# Point mutations in a minibinder against a Pseudomonas DUF1652 protein

The target was a DUF1652 domain-containing protein from Pseudomonas, possibly a single domain of it, with the sequence: MFLSALELRNIIESSFLPKRCECTLSPDLSMTVKIYADGQTDQLDLMVTGIDASGLNGCREINELIAQLRSRQRHVEVEPPSMLGKAL

The starting design was a 65-residue minibinder with the sequence: NMLIRRVKRIAKRLIRQQKRLGHKRFVKELYQNIIVQTLRDLAVQTGDEKEALQAIQELEDEVNN

The site on the target comprised the helical residues Glu7, Asn10, Ile11, Ser14, Ser15, Cys59, Ile62, Asn63 and Arg70, together with the loop residues Phe2, Leu3, Ser4, Leu17, Pro18 and Gly58. All structures and binding outcomes were predicted computationally, and none was measured in an assay. Each variant was made from, and compared with, the best design at that stage, termed the current lead.

## F26Y

Phe26, in the binder's second helix, lay against target Met1, Leu3, Gly58 and Cys59. With tyrosine in its place, predicted binding deteriorated sharply relative to the starting design. The variant could not be placed reliably on the target, so its contacts were unknown. Tyrosine adds only a hydroxyl, which may have been costly to bury against this largely nonpolar patch.

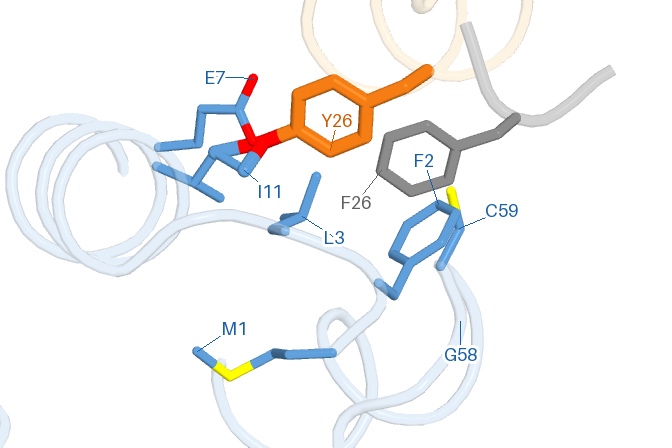
F26Y, with the old side chain in gray, the new one in orange, and target residues including Met1, Leu3, Gly58 and Cys59 in blue. These views use one predicted model apiece and draw its polar contacts as dashes; the discussion ignores those that don't recur across predictions.

## L3V

Binder Leu3, in the first helix, rested on target Pro18. In the L3V variant, predicted recognition of the target was much poorer, and no dependable complex emerged. Valine is shorter than leucine and less favorable in a helix, and it may have failed to reach the proline ring.

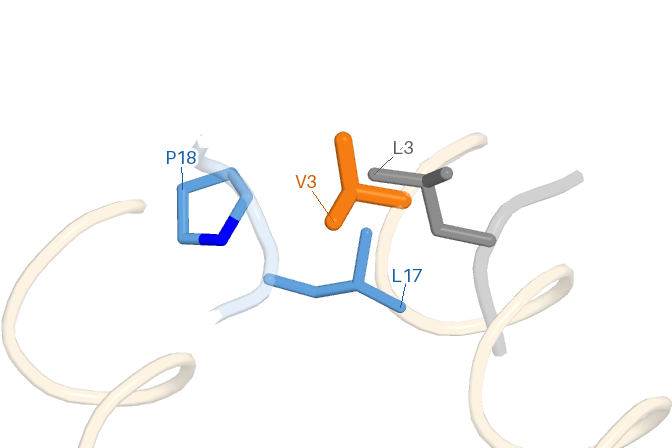
L3V beside target Leu17 and Pro18.

## F26W in the starting design

Binder Phe26, which met target Met1, Leu3, Gly58 and Cys59, was next exchanged for tryptophan. When this mutation was introduced, predicted affinity fell. The binding geometry was uncertain, although one plausible reading was that the fused rings were too bulky for the space.

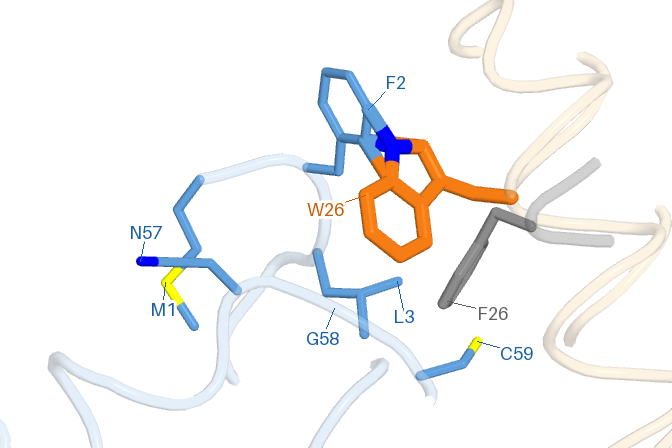
F26W among target Met1, Phe2, Leu3, Asn57, Gly58 and Cys59.

## E29S

Glu29, in the binder's second helix, leaned on target Cys59. Following E29S, the target was expected to be bound about as well as by the current lead, and the mutation was not retained. Serine only grazed Cys59, while binder Ile34 gained a contact with that cysteine, possibly in compensation. The glutamate's charge appeared dispensable.

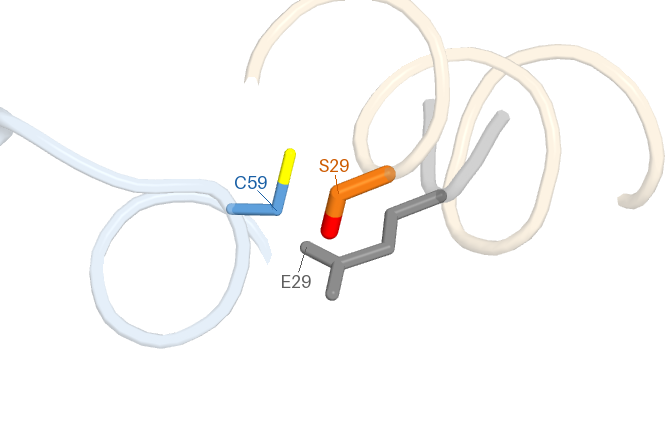
E29S next to target Cys59.

## Q37S

Gln37, in the binder's third helix, made no persistent contact with the target. With serine there, modelled binding deteriorated, and the complex lacked a reliable arrangement. The contacts did not explain this result, though serine's lower helix propensity may have contributed.

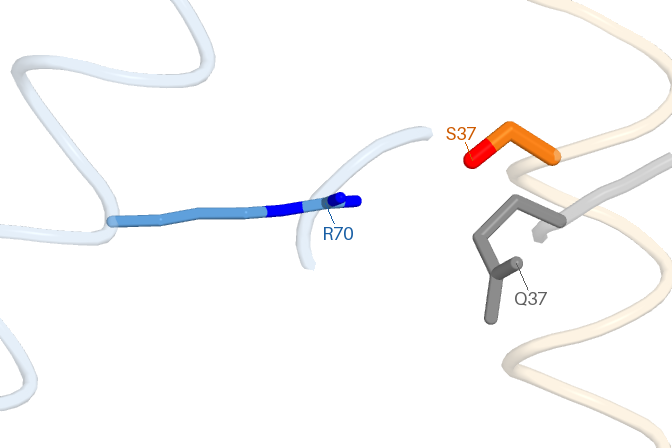
Q37S shown with target Arg70.

## L3R

Arginine replaced binder Leu3, the residue lying on target Pro18. In this variant, computed recognition of the target was far poorer, and no trustworthy placement was found. Arginine has ample length, so the likelier difficulty was its charged end beside a hydrophobic part of the target loop.

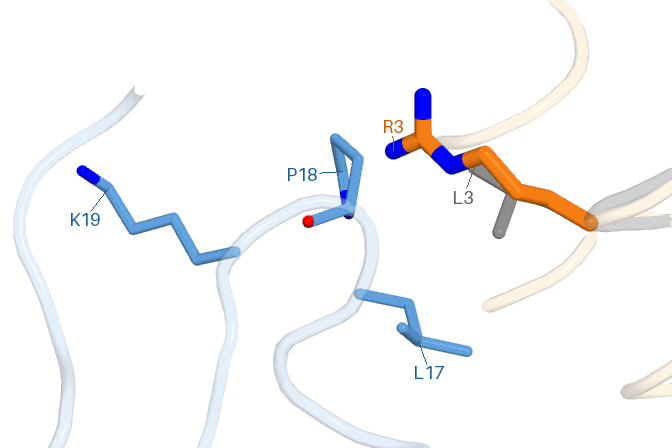
L3R, overlaid on the earlier design's pose, near target Leu17, Pro18 and Lys19.

## E29I

Binder Glu29, in contact with target Cys59, was changed to isoleucine. Predicted affinity dropped, and the new contacts could not be assigned with confidence. Since serine had been tolerated, loss of charge was an unlikely cause. A bulky, β-branched hydrophobe may instead have suited this helical position poorly.

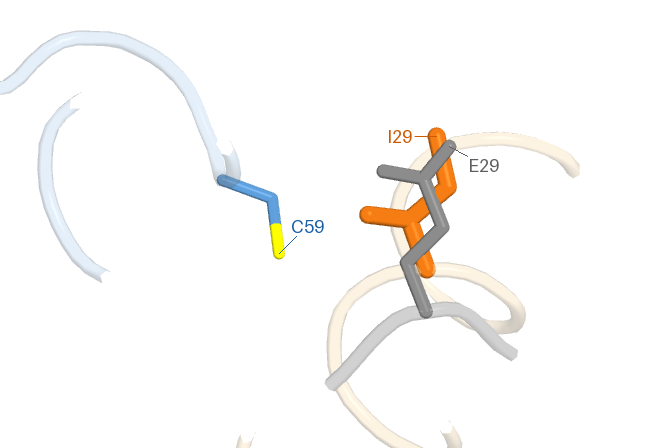
E29I beside target Cys59.

## L14I

Leu14, in the binder's first helix, sat against target Glu7 and Ile11. Following L14I, the target was predicted to be bound far better than by the starting design, and this variant became the current lead.

Isoleucine touched the same two residues, so the contacts alone did not account for the gain. Moving the branch point toward the backbone changes shape without changing size, and may have given a closer fit against target Ile11 and the aliphatic part of Glu7.

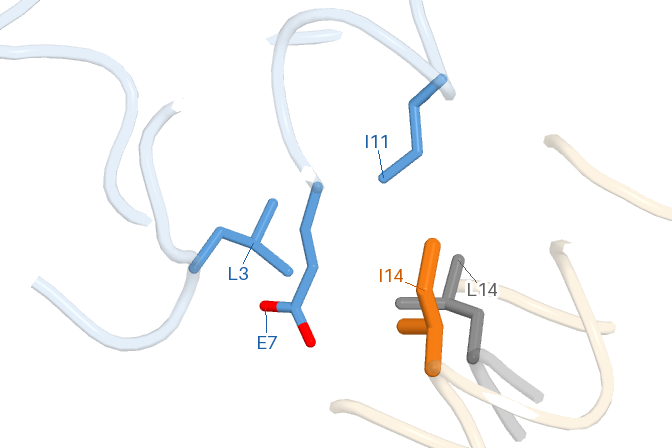
L14I with target Leu3, Glu7 and Ile11.

## L3Y

Binder Leu3, still resting on target Pro18, was mutated to tyrosine. Relative to the current lead, predicted binding improved, and L3Y/L14I was carried forward. Tyrosine covered both Leu17 and Pro18 of the target, and elsewhere binder Gln18 gained a contact with target Leu3.

Aromatic rings often stack well on proline. Taken with the valine and arginine variants, the result suggested that this loop favored a broad, uncharged surface.

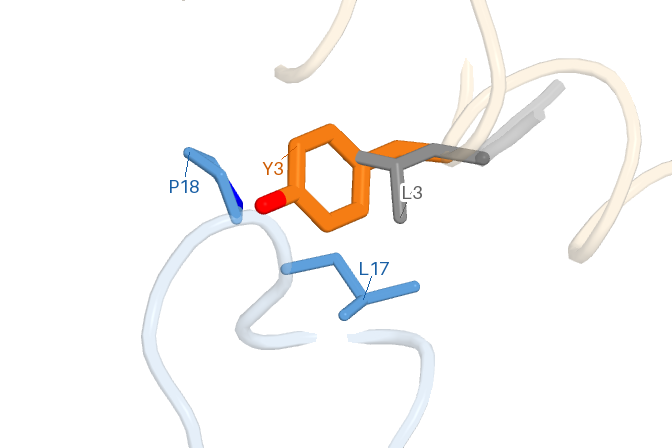
L3Y alongside target Leu17 and Pro18.

## T38Y

Thr38, in the binder's third helix, lightly brushed target Ser14 and Ser15. When tyrosine was put there, computed affinity fell steeply. The new side chain nevertheless contacted target Ile11, Ser14, Ser15 and Ile66 and formed a hydrogen bond to the Ile11 backbone, while binder Gln18 lost its contact with target Leu3. The ring may have acted as a wedge, making local contacts at the expense of the overall fit.

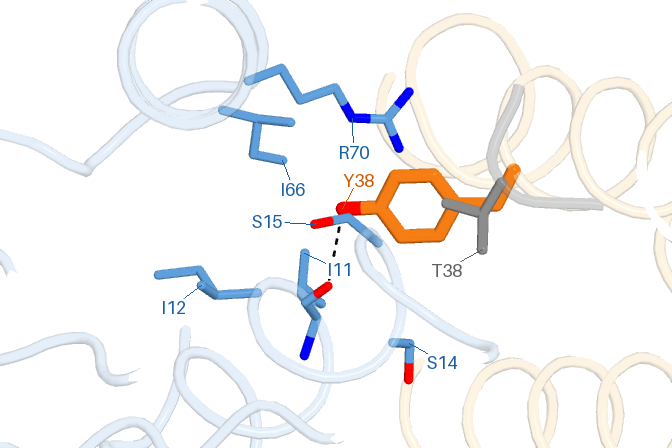
T38Y among target residues including Ile11, Ser14, Ser15 and Ile66.

## V7T

Val7, in the binder's first helix, made marginal contact with target Ser14 and Leu17. In the V7T variant, predicted recognition was poorer. Threonine kept the same faint contacts, which therefore offered no explanation. Exchanging a methyl for a hydroxyl may have put a polar group in a partly buried space.

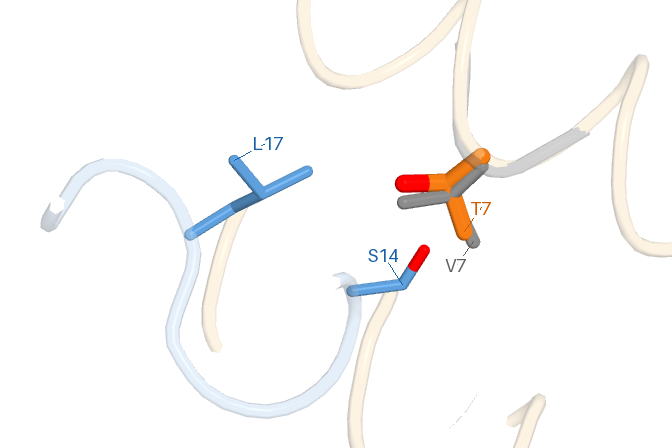
V7T near target Ser14 and Leu17.

## Q17R

Gln17, in the binder's first helix, only just reached target Glu7. Following Q17R, the target was expected to be bound better, and L3Y/L14I/Q17R became the current lead. Arginine lay along Glu7 and formed a salt bridge with it, so its greater length and positive charge were the probable source of the gain.

Elsewhere, binder Asn33 gained a backbone hydrogen bond to target Asn63, whereas binder Gln18 and Phe26 lost contact with target Leu3 and Gly58, respectively.

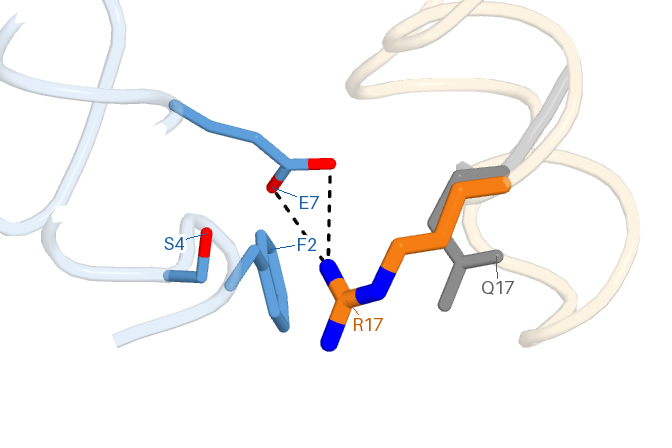
Q17R with target Phe2, Ser4 and Glu7.

## I14Y

Binder Ile14, seated on target Glu7 and Ile11, was replaced by tyrosine. Relative to the current lead, modelled binding deteriorated greatly. Tyrosine kept both contacts and also met target Asn10, forming a hydrogen bond with it. However, binder Ile10 lost its own contact with that asparagine, and binder Gln18 lost its hydrogen bond to target Glu7. The larger ring probably displaced its neighbors, consistent with a position sensitive enough to distinguish leucine from isoleucine.

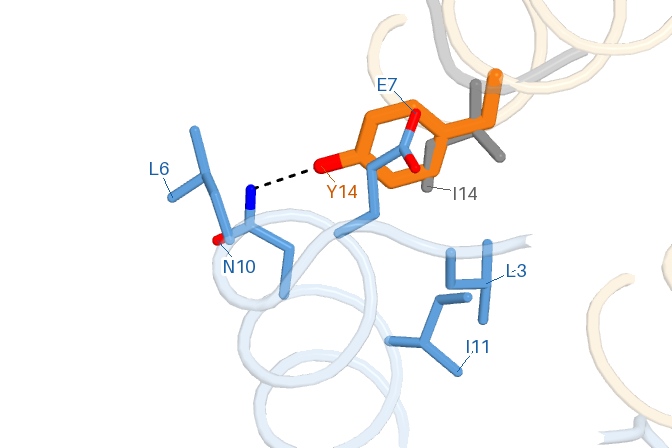
I14Y among target Leu3, Leu6, Glu7, Asn10 and Ile11.

## T38S

Binder Thr38, which skimmed target Ser14 and Ser15, was changed to serine. In this variant, predicted recognition was essentially intact, and the current lead was kept. Serine retained only a slight contact with target Ser15. Alongside T38Y, this suggested that small size mattered more here than the threonine methyl.

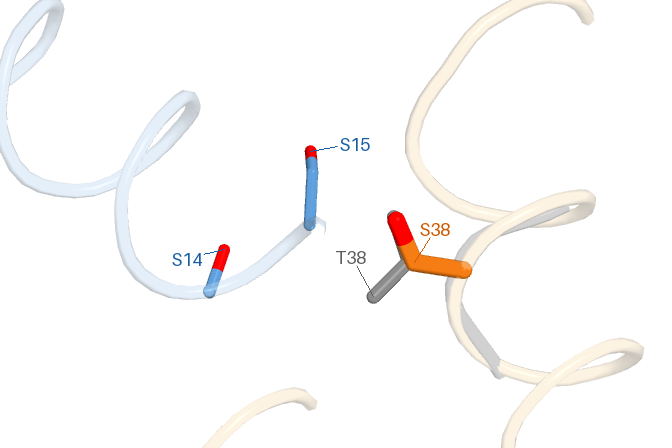
T38S beside target Ser14 and Ser15.

## F26W in the L3Y/L14I/Q17R background

In the current lead, binder Phe26 contacted target Leu3 and Cys59. When tryptophan was introduced into this background, predicted affinity again fell. This time the contacts could be read: the indole kept both partners and added target Phe2. The extra contact presumably did not repay the cost of accommodating a larger ring.

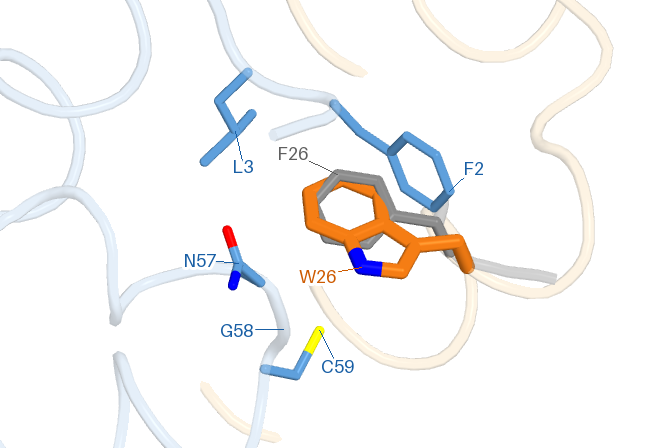
F26W with target Phe2, Leu3, Asn57, Gly58 and Cys59.

## F26Q

Glutamine was then substituted for binder Phe26, the ring against target Leu3 and Cys59. Following F26Q, the target was predicted to be bound about as well as by the current lead, which stayed in place.

Glutamine contacted target Phe2 instead. Binder Gln18, Asn33 and Ile35 gained contacts with target Leu3, Cys59 and Ile11, respectively, while binder Leu30 left target Cys59 and binder Asn33 lost its backbone hydrogen bond to target Asn63. An aromatic ring thus seemed unnecessary, perhaps because a slender, flexible side chain allowed compensating adjustments.

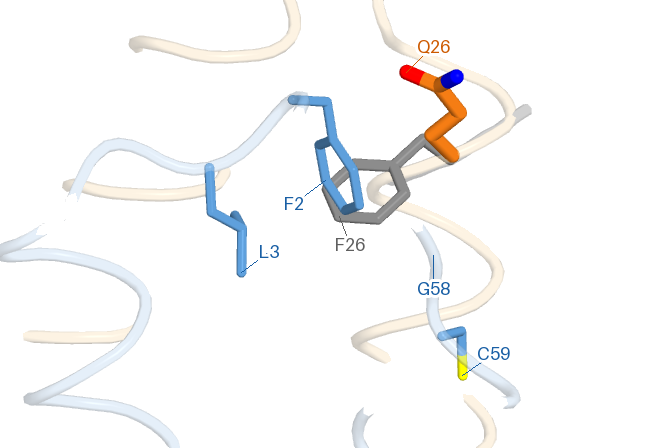
F26Q near target Phe2, Leu3, Gly58 and Cys59.

## F26I

Binder Phe26, with its contacts to target Leu3 and Cys59, was also mutated to isoleucine. Relative to the current lead, computed binding deteriorated. Like glutamine, isoleucine touched target Phe2 in place of the original partners, but no contacts were gained elsewhere. Its β-branched shape may have offered neither the reach of phenylalanine nor the adaptability of glutamine.

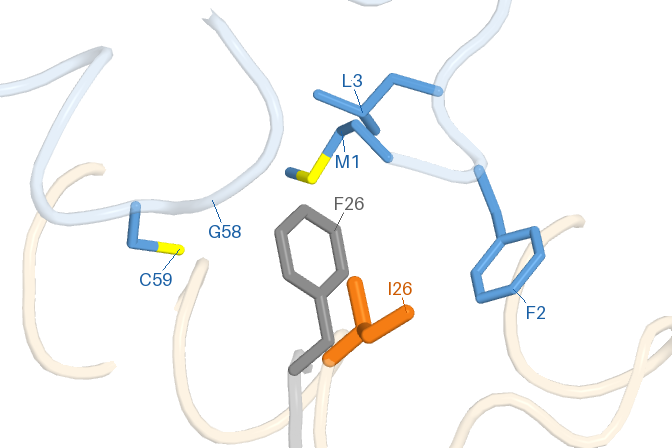
F26I among target Met1, Phe2, Leu3, Gly58 and Cys59.

## D41A

Asp41, in the binder's third helix, formed a salt bridge with target Arg70. In the D41A variant, predicted recognition was about the same, and the mutation was not adopted. Alanine had no lasting contact with the target, while binder Phe26 regained target Gly58. The salt bridge may have contributed little net energy, as is common for ion pairs exposed to water.

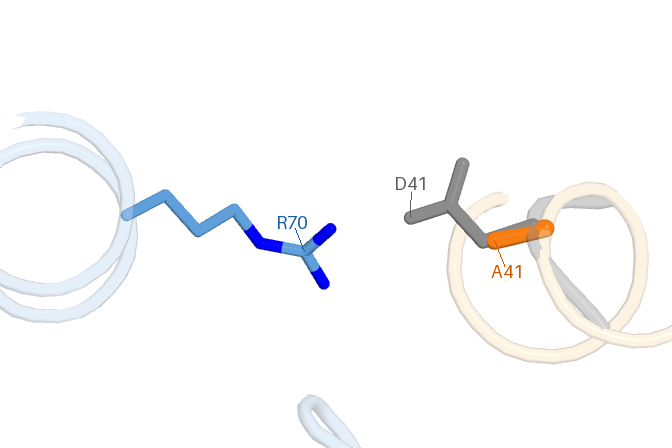
D41A opposite target Arg70.

## The L3Y/L14I/Q17R design

The best design overall carried L3Y/L14I/Q17R. Its interface was modelled with confidence, and it was predicted to bind far better than the starting design.

Its sequence was: NMYIRRVKRIAKRIIRRQKRLGHKRFVKELYQNIIVQTLRDLAVQTGDEKEALQAIQELEDEVNN

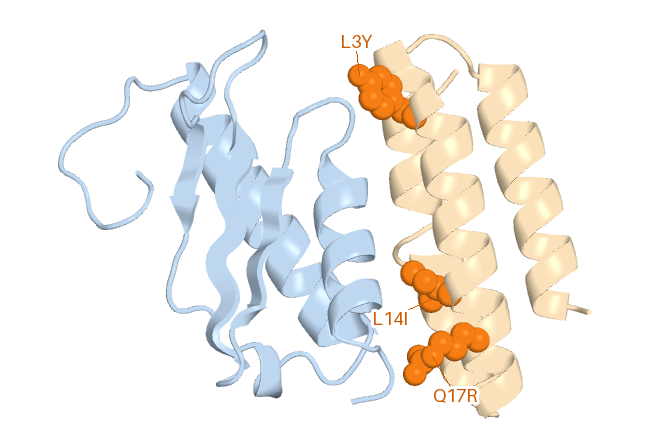
The whole final complex, with the target in pale blue, the binder in pale orange, and the L3Y/L14I/Q17R side chains as orange spheres.

## What the predictions favored against this target

The predicted gains all lay in the binder's first helix. Position 14 favored isoleucine against target Glu7 and Ile11, well ahead of leucine or tyrosine. Position 3 favored a broad, uncharged side chain, with tyrosine spanning target Leu17 and Pro18, and position 17 favored arginine paired with target Glu7. In the same helix, binder Ile10 met target Asn10, and binder Gln18 formed hydrogen bonds to target Glu7 and the backbone of target Phe2.

Binder Phe26, Glu29, Leu30, Asn33 and Ile34 formed a second patch around target Cys59 and Asn63, while binder Leu42 and Gln45 supported the contact with the target's Leu17–Pro18 loop. Of these, only positions 26 and 29 were varied, the former accepting phenylalanine or glutamine and the latter glutamate or serine. Binder position 38 was best kept small, as threonine or serine, and the salt bridge from position 41 appeared optional.

The predictions disfavored tyrosine at binder positions 14, 26 and 38, tryptophan at 26, isoleucine at 26 and 29, and valine or arginine at 3. They also disfavored threonine at 7 and serine at 37, although the original residues there had little or no steady contact with the target. Overall, they favored side chains matched to the local shape and charge, and added bulk often lowered predicted affinity even when it brought new contacts.